Side-chain changes in a minibinder for an archaeal DUF5678 protein

The target was a DUF5678 domain-containing protein from Thermoplasmatales archaeon I-plasma, possibly just one domain of it. Its binding site ran from the N-terminal tail along a helical face and took in strand and loop residues near the C-terminus.

Target sequence: MTMQIPLEVLEDFTEYAKNAEYANSIYQELKGHVGYFVAIAEGRILGYSSDKEELTEKFGNIKGVYIDLITPENLIWIL

The 86-residue starting binder: SFLGEYYRRLVELEFYRDVIEALKEAENEDELFEALEEIAERFERKFERILLEEFGFGEVEARYLARSIIEDLVEEVLDVFRKALN

Predicted structure:
């Protein structure tokens, strides 16, 4: 039996995408931590670490949490 | 490369919006995964074109990098899906 997609999946992914968009919108604040991972949820920065697993252990249970590597924005012009 | 990762992040949000639309429209998991496959193929071509035209990559390199970027994005989507179900 194929089930309709649970609303929880839509809600969690929507929150994840919203947090990713927030991270992108605040890159000027994040760029001081290039090379670090950041965790973002609920419209705010939860923390930074050079170890992604540390952030996952601390914040991975938060639904929709966005955890990713901070990369150089300005290097786009070096091509 | 930093360029590839930066450009991936710039377009990443557009990809996620299409995935959200698919989540709203799909009636079951089979339809969702079919929609995800179609989204992935479309964005892979979009990224390949951007790498060729905007950043001067060779055709083979652009194709390989675009596929790698999209495969990572799809894996992230699937991880979020699995987490939400558990």
């Amino acid at each position: 039996m194929t089930m309709q997609i649970p609303l929880e999946v839509l809600e969690d992914f929507t929150e994840y995408a919203k947090n990713a968009e927030y991270a992108n919108s605040i890159y000027q604040e994040l760029k001081g931590h290039v090379g670090y991972f950041v965790a973002i949820a609920e419209g705010r920065i939860l923390g930074y670490s050079s170890d992604k697993e540390e952030l996952t252990e601390k914040f991975g249970n938060i639904k929709g949490v966005y955890i990713d590597l901070i990369t150089p924005e300005n290097l786009i012009w070096i091509l | 490369s930093f360029l590839g990762e930066y450009y991936r992040r710039l377009v990443e949000l557009e990809f996620y919006r299409d995935v959200i639309e698919a989540l709203k429209e799909a009636e079951n998991e089979d339809e969702l995964f079919e929609a995800l496959e179609e989204i992935a193929e479309r964005f892979e071509r979009k990224f390949e074109r951007i790498l060729l035209e905007e950043f001067g990559f060779g055709e083979v390199e652009a194709r390989y990098l675009a596929r790698s970027i999209i495969e990572d994005l799809v894996e992230e989507v699937l991880d979020v899906f699995r987490k939400a179900l558990n």

The binder's first and third helices met around target F13 and Y16, while its second helix touched the tail. Each mutant was compared with the parent sequence, meaning the best design up to that point. All structures and binding effects here were computed, not measured.

After E29->Q and L85->N, the predicted affinity was lower. Binder E29, in helix 2, had rested against target I5, and L85, in helix 3, against P6 and V9. The mutant could not be placed reliably. Putting polar asparagine against a greasy patch may have hurt, but the substitutions were not separated.

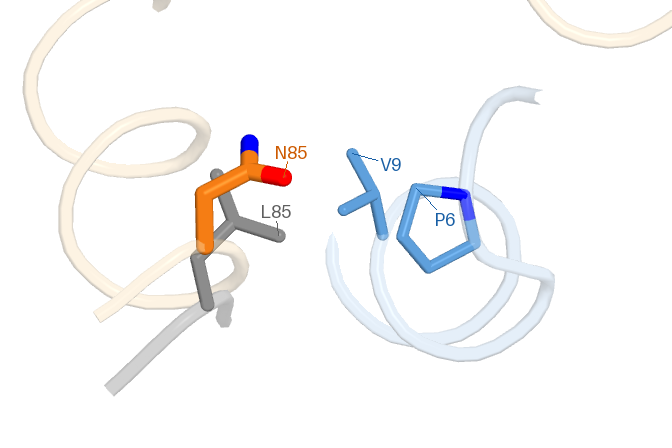
L85->N overlaid on the earlier pose beside target P6 and V9, with the old side chain gray, the new one orange and target residues blue. In every panel, a dashed line is a polar contact in that particular model; some don't hold up in repeat predictions, and the text doesn't count them.

Introducing E12->Q into helix 1 greatly increased the predicted affinity. Glutamate had made no lasting contact, whereas glutamine hydrogen-bonded to target N24 and Y66. An amide can donate hydrogen bonds as well as accept them, and a neutral group probably sat more comfortably near target D68. This mutant became the parent sequence.

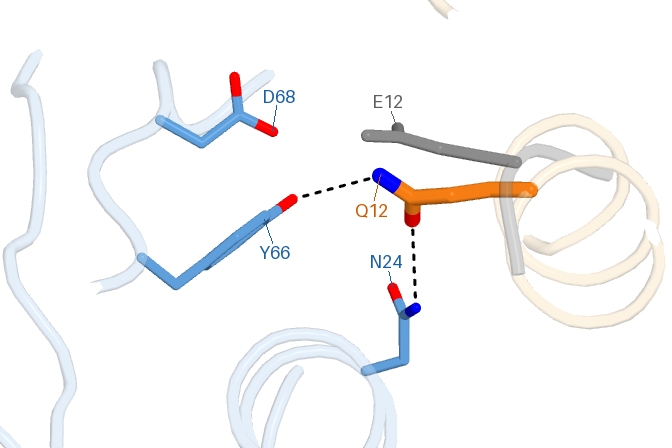
E12->Q with target N24, Y66 and D68.

Introduced into helix 1, R8->L gave a modelled affinity that was roughly conserved. Arginine had no regular partner, and leucine only grazed target I76. Small contacts appeared elsewhere while binder Q12 lost its bond to target Y66, perhaps an even trade. The substitution was not kept.

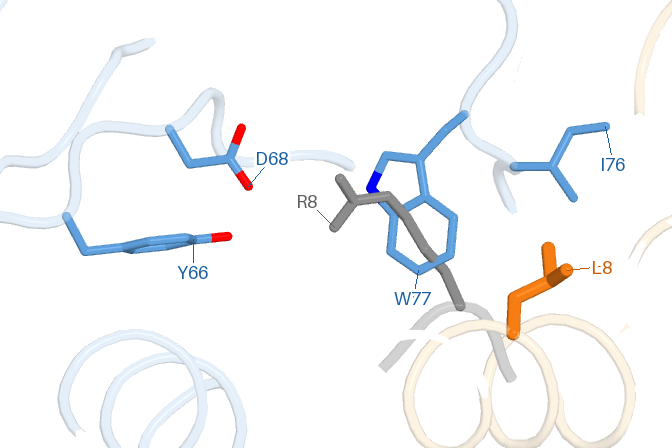
R8->L with target Y66, D68, I76 and W77.

With R9->W in the same helix, binding was likely to be poorer. Neither side chain held a consistent contact with the target, so the contacts did not explain the drop.

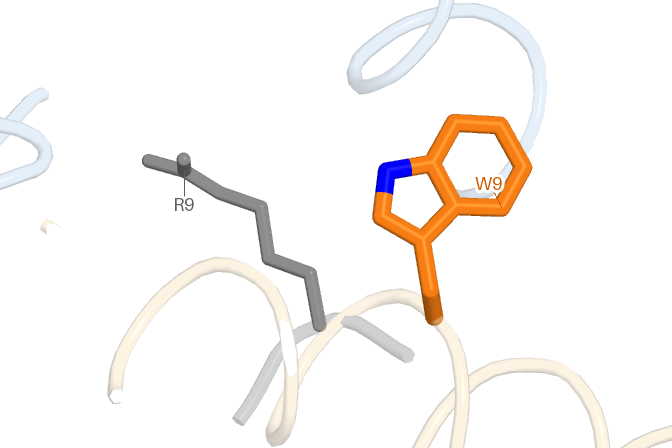
R9->W with the old binder overlaid on the new pose and no target residue close enough to draw.

Computed binding strength for I20->V was lower than for the parent sequence. Both helix 1 side chains lay against target F13, but valine is one carbon shorter and may have filled the space less well. Binder N28 also lost touch with target T2.

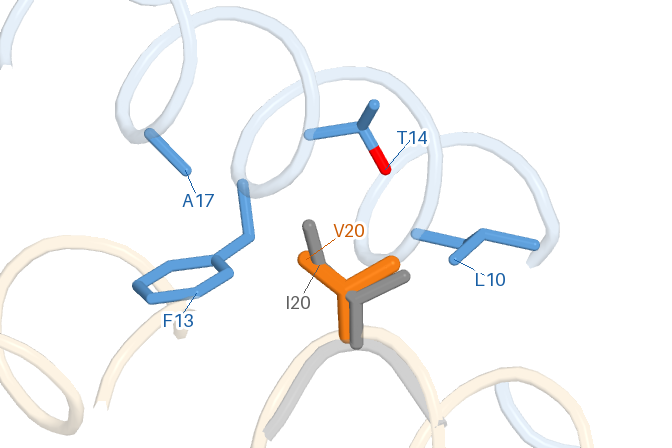
I20->V with target L10, F13, T14 and A17.

With R9->Q and Y16->M applied to helix 1, predicted binding was greatly reduced. Binder R9 had lacked a stable partner, but binder Y16 had nestled among target F13, Y16, A17 and A20. No dependable pose emerged. Exchanging that broad ring for a flexible chain was a plausible cause, though not an isolated one.

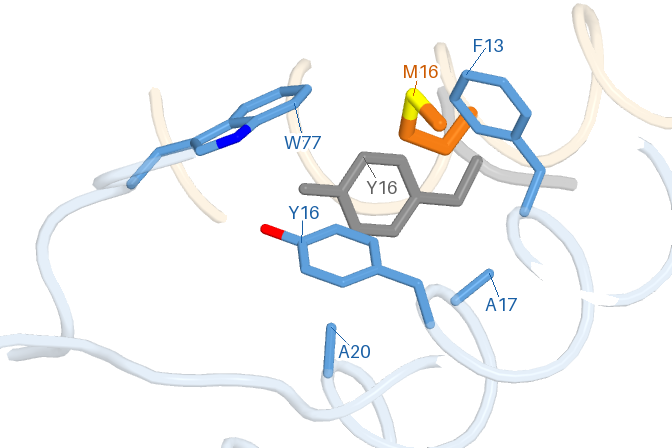
Y16->M with target F13, Y16, A17 and A20.

After E27->K and E29->Q, the expected affinity was about the same. Binder loop position 27 went from brushing target M3, Q4 and I5 to brushing only Q4. Position 29 gained a backbone hydrogen bond with target M3, which apparently brought no net benefit. The parent sequence stayed.

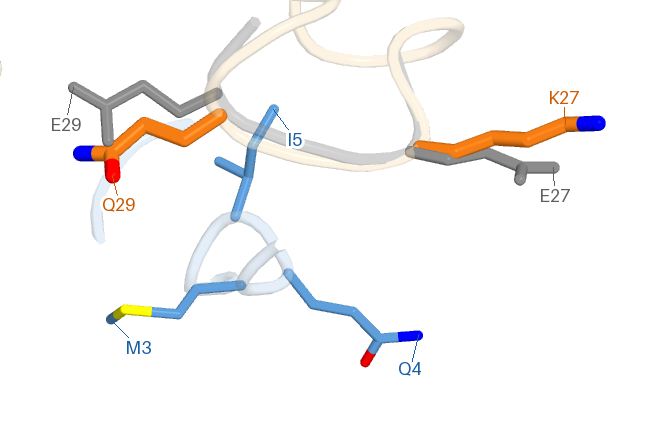
E27->K and E29->Q with target M3, Q4 and I5.

Introducing V80->M and F81->W into helix 3 sharply decreased the predicted affinity. Binder V80 had fitted against target F13 and Y16, and F81 against V9 and F13. The mutant's placement was uncertain, possibly because two larger side chains overfilled a snug region.

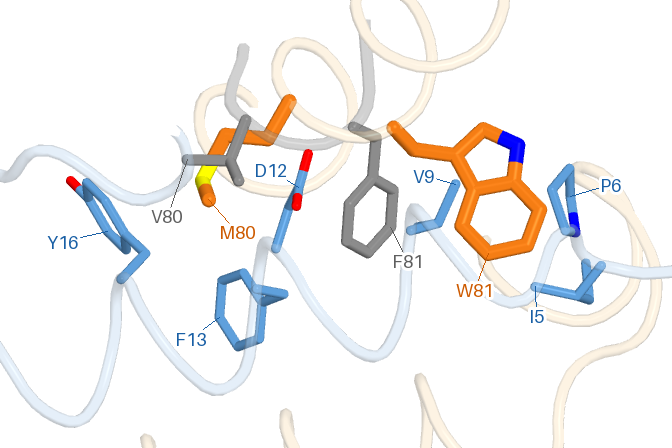
V80->M and F81->W overlaid on the earlier pose near target V9, F13 and Y16.

Together, A26->P and L65->F gave a severely compromised modelled affinity. Binder A26, in a loop, had skimmed target I5, and L65, in helix 3, had leaned on target L79. No trustworthy complex came out. Proline restricts the backbone and phenylalanine needs more room, so either could have been responsible.

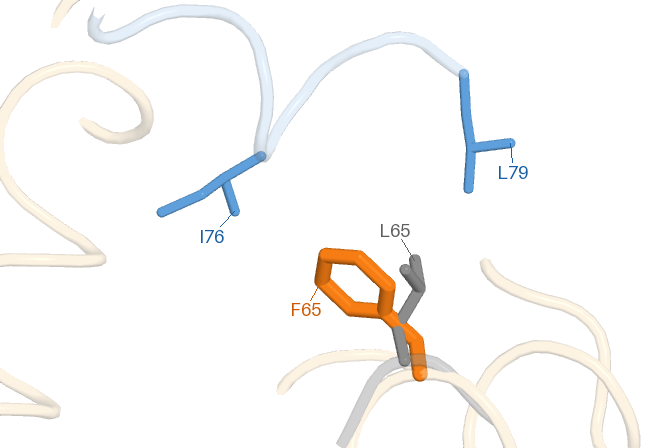
L65->F with target I76 and L79.

With L32->A and L65->V, binding was likely to be much poorer. Shortening binder position 32, in helix 2, removed its contact with target I5. Valine at 65 no longer reached target L79 and only grazed W77. Hydrophobic contact was lost at both ends of the site, and small gains along helix 3 apparently could not compensate.

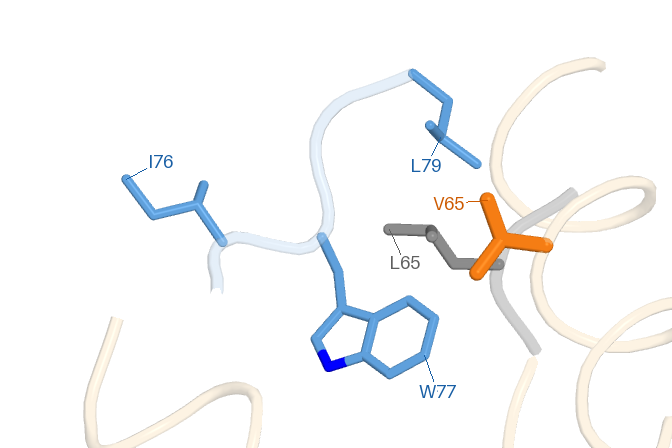
L65->V with target I76, W77 and L79.

Predicted binding strength for Y16->L was far lower than for the parent sequence. Without the binder tyrosine set among target F13, Y16, A17 and A20, no convincing pose was found. This substitution came alone, suggesting that the position needed the ring's size and shape as well as its hydrophobicity.

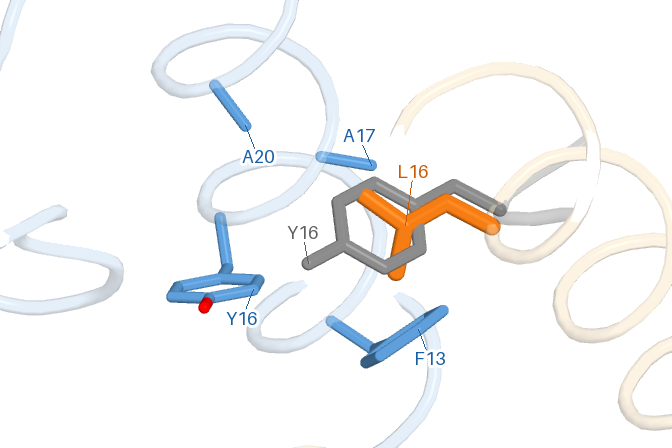
Y16->L with target F13, Y16, A17 and A20.

With L65->I and A84->R applied to helix 3, computed binding was reduced. Arginine kept alanine's contacts with target V9 and D12 and formed salt bridges to E8 and D12, but isoleucine lost the contact with target L79. Exposed salt bridges often add little, and here they may not have covered that loss.

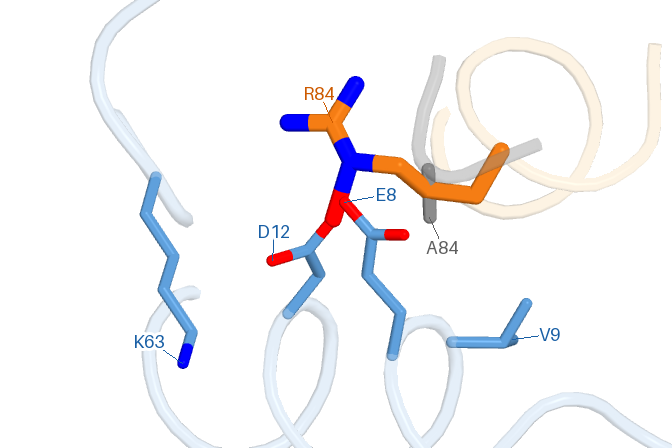
A84->R with target E8, V9, D12 and K63.

After G4->Y and R9->Y in helix 1, the predicted affinity was lower. Glycine had lightly touched target E73 and I76, while its replacement found no lasting partner. Tyrosine at 9 did reach target N24 and W77, but the pose shifted, perhaps to accommodate the two rings.

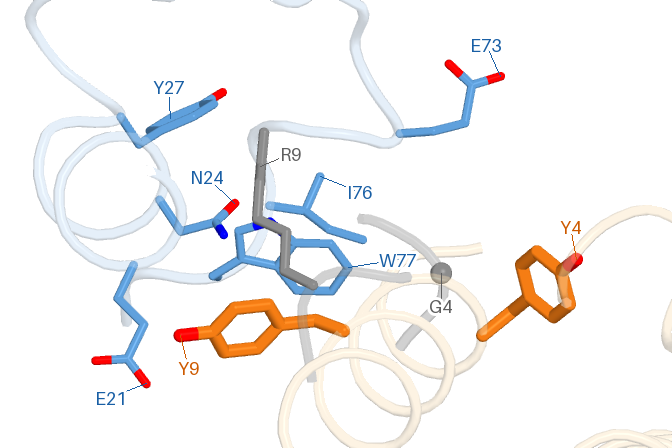
G4->Y and R9->Y with target N24, E73, I76 and W77.

Introducing E29->L and E76->K greatly increased the predicted affinity. Binder position 29 went from skimming the target's tail to lying against M3, with a backbone hydrogen bond as well. In helix 3, binder E76 had sat near the like-charged target D68, and lysine turned that repulsion into a salt bridge. Binder Y16 also gained a hydrogen bond to target Y16, while Q12 lost its bond to target Y66. Both substitutions made chemical sense, but neither could be credited alone. This mutant became the parent sequence.

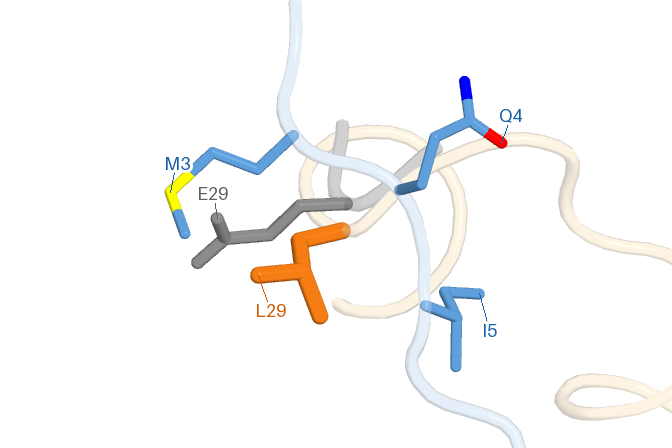
E29->L with target M3, Q4 and I5.

Introduced into helix 1, G4->F gave a compromised modelled affinity. Glycine had formed a backbone hydrogen bond with target E73, whereas phenylalanine lost it and merely brushed L75. A bulky ring probably prevented the backbones from approaching closely.

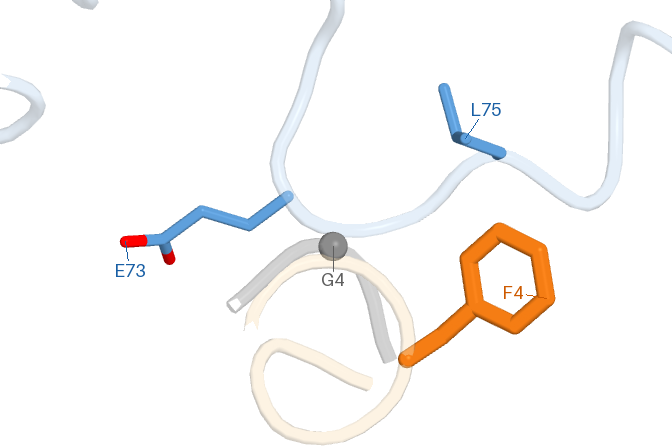
G4->F near target E73 and L75, with the old binder overlaid on the new pose.

With G4->F and F81->I together, binding was likely to be much poorer. Position 4 again traded its backbone bond for glancing contacts. Isoleucine at 81 kept target V9 but lost F13, and binder L13 and R17 lost contacts too. The drop exceeded that for G4->F alone, suggesting an added cost from removing the ring at 81.

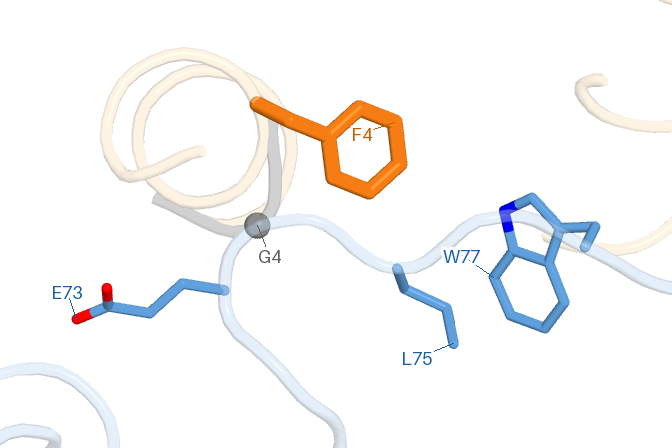
G4->F near target E73, L75 and W77, with the old binder overlaid on the new pose.

Expected binding strength for V19->I with E27->G was lower than for the parent sequence. Position 19, in helix 1, still met target F13, and position 27 still grazed Q4, but binder L13 lost target A20. Crowding or a looser loop might have contributed, though the contacts did not settle it.

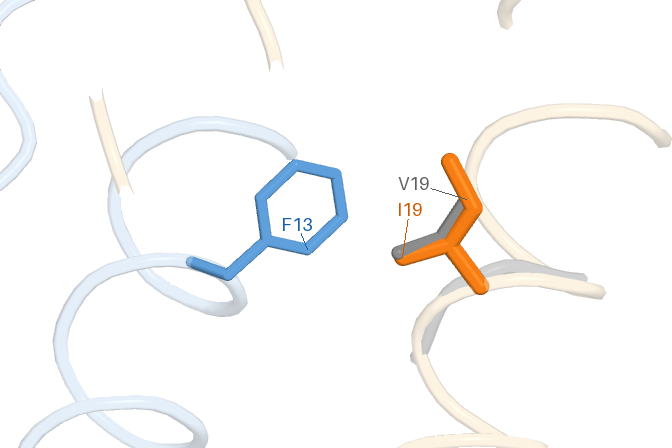
V19->I with target F13.

With F81->Y applied, predicted binding was greatly reduced. Tyrosine kept the contact with target V9 but lost F13. Binder L13 also parted from target A20, R17 from E21, and L29 from the M3 side chain. The added hydroxyl probably fitted badly in this nonpolar spot and unsettled the wider interface.

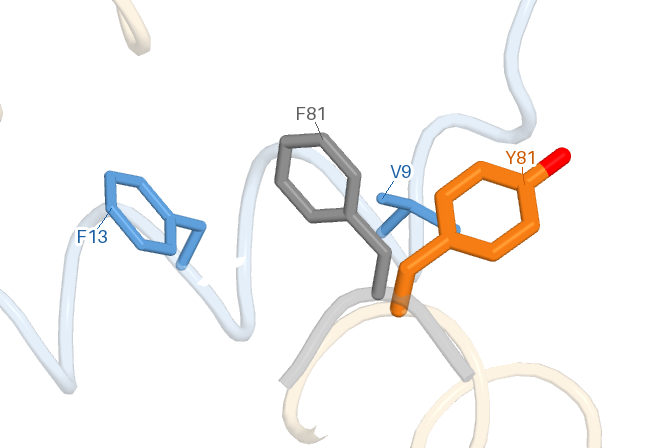
F81->Y with target V9 and F13.

The best design carried E12->Q, E29->L and E76->K. It had a confidently modelled interface and was predicted to bind far better than the starting binder.

Final sequence: SFLGEYYRRLVQLEFYRDVIEALKEAENLDELFEALEEIAERFERKFERILLEEFGFGEVEARYLARSIIEDLVEKVLDVFRKALN

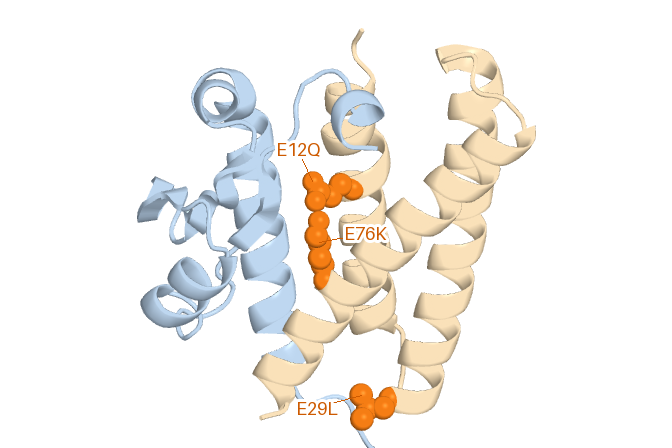
The final complex, with the target pale blue, the binder pale orange and the side chains that differ from the start shown as orange spheres.

For this target, the predictions favored a closely fitted hydrophobic core around its V9, F13, Y16 and A20, supplied by binder L13, Y16, V19, I20, L23, V77, V80 and F81. The clearest preferences were tyrosine at 16, phenylalanine at 81 and isoleucine over valine at 20. Leucines at binder 32, 65 and 85 covered outlying greasy patches, although these were only changed alongside other positions.

Around that core, the predictions favored lysine at binder 76 facing target D68, paired with leucine at 29 against target M3. They also preferred glutamine to glutamate at 12. Its hydrogen bonds did not persist in the final design, so shedding the negative charge may have mattered more. The changes to avoid were acidic residues near target D68, bulky rings at binder 4 or 9, and reshaping the core side chains, even by a single hydroxyl.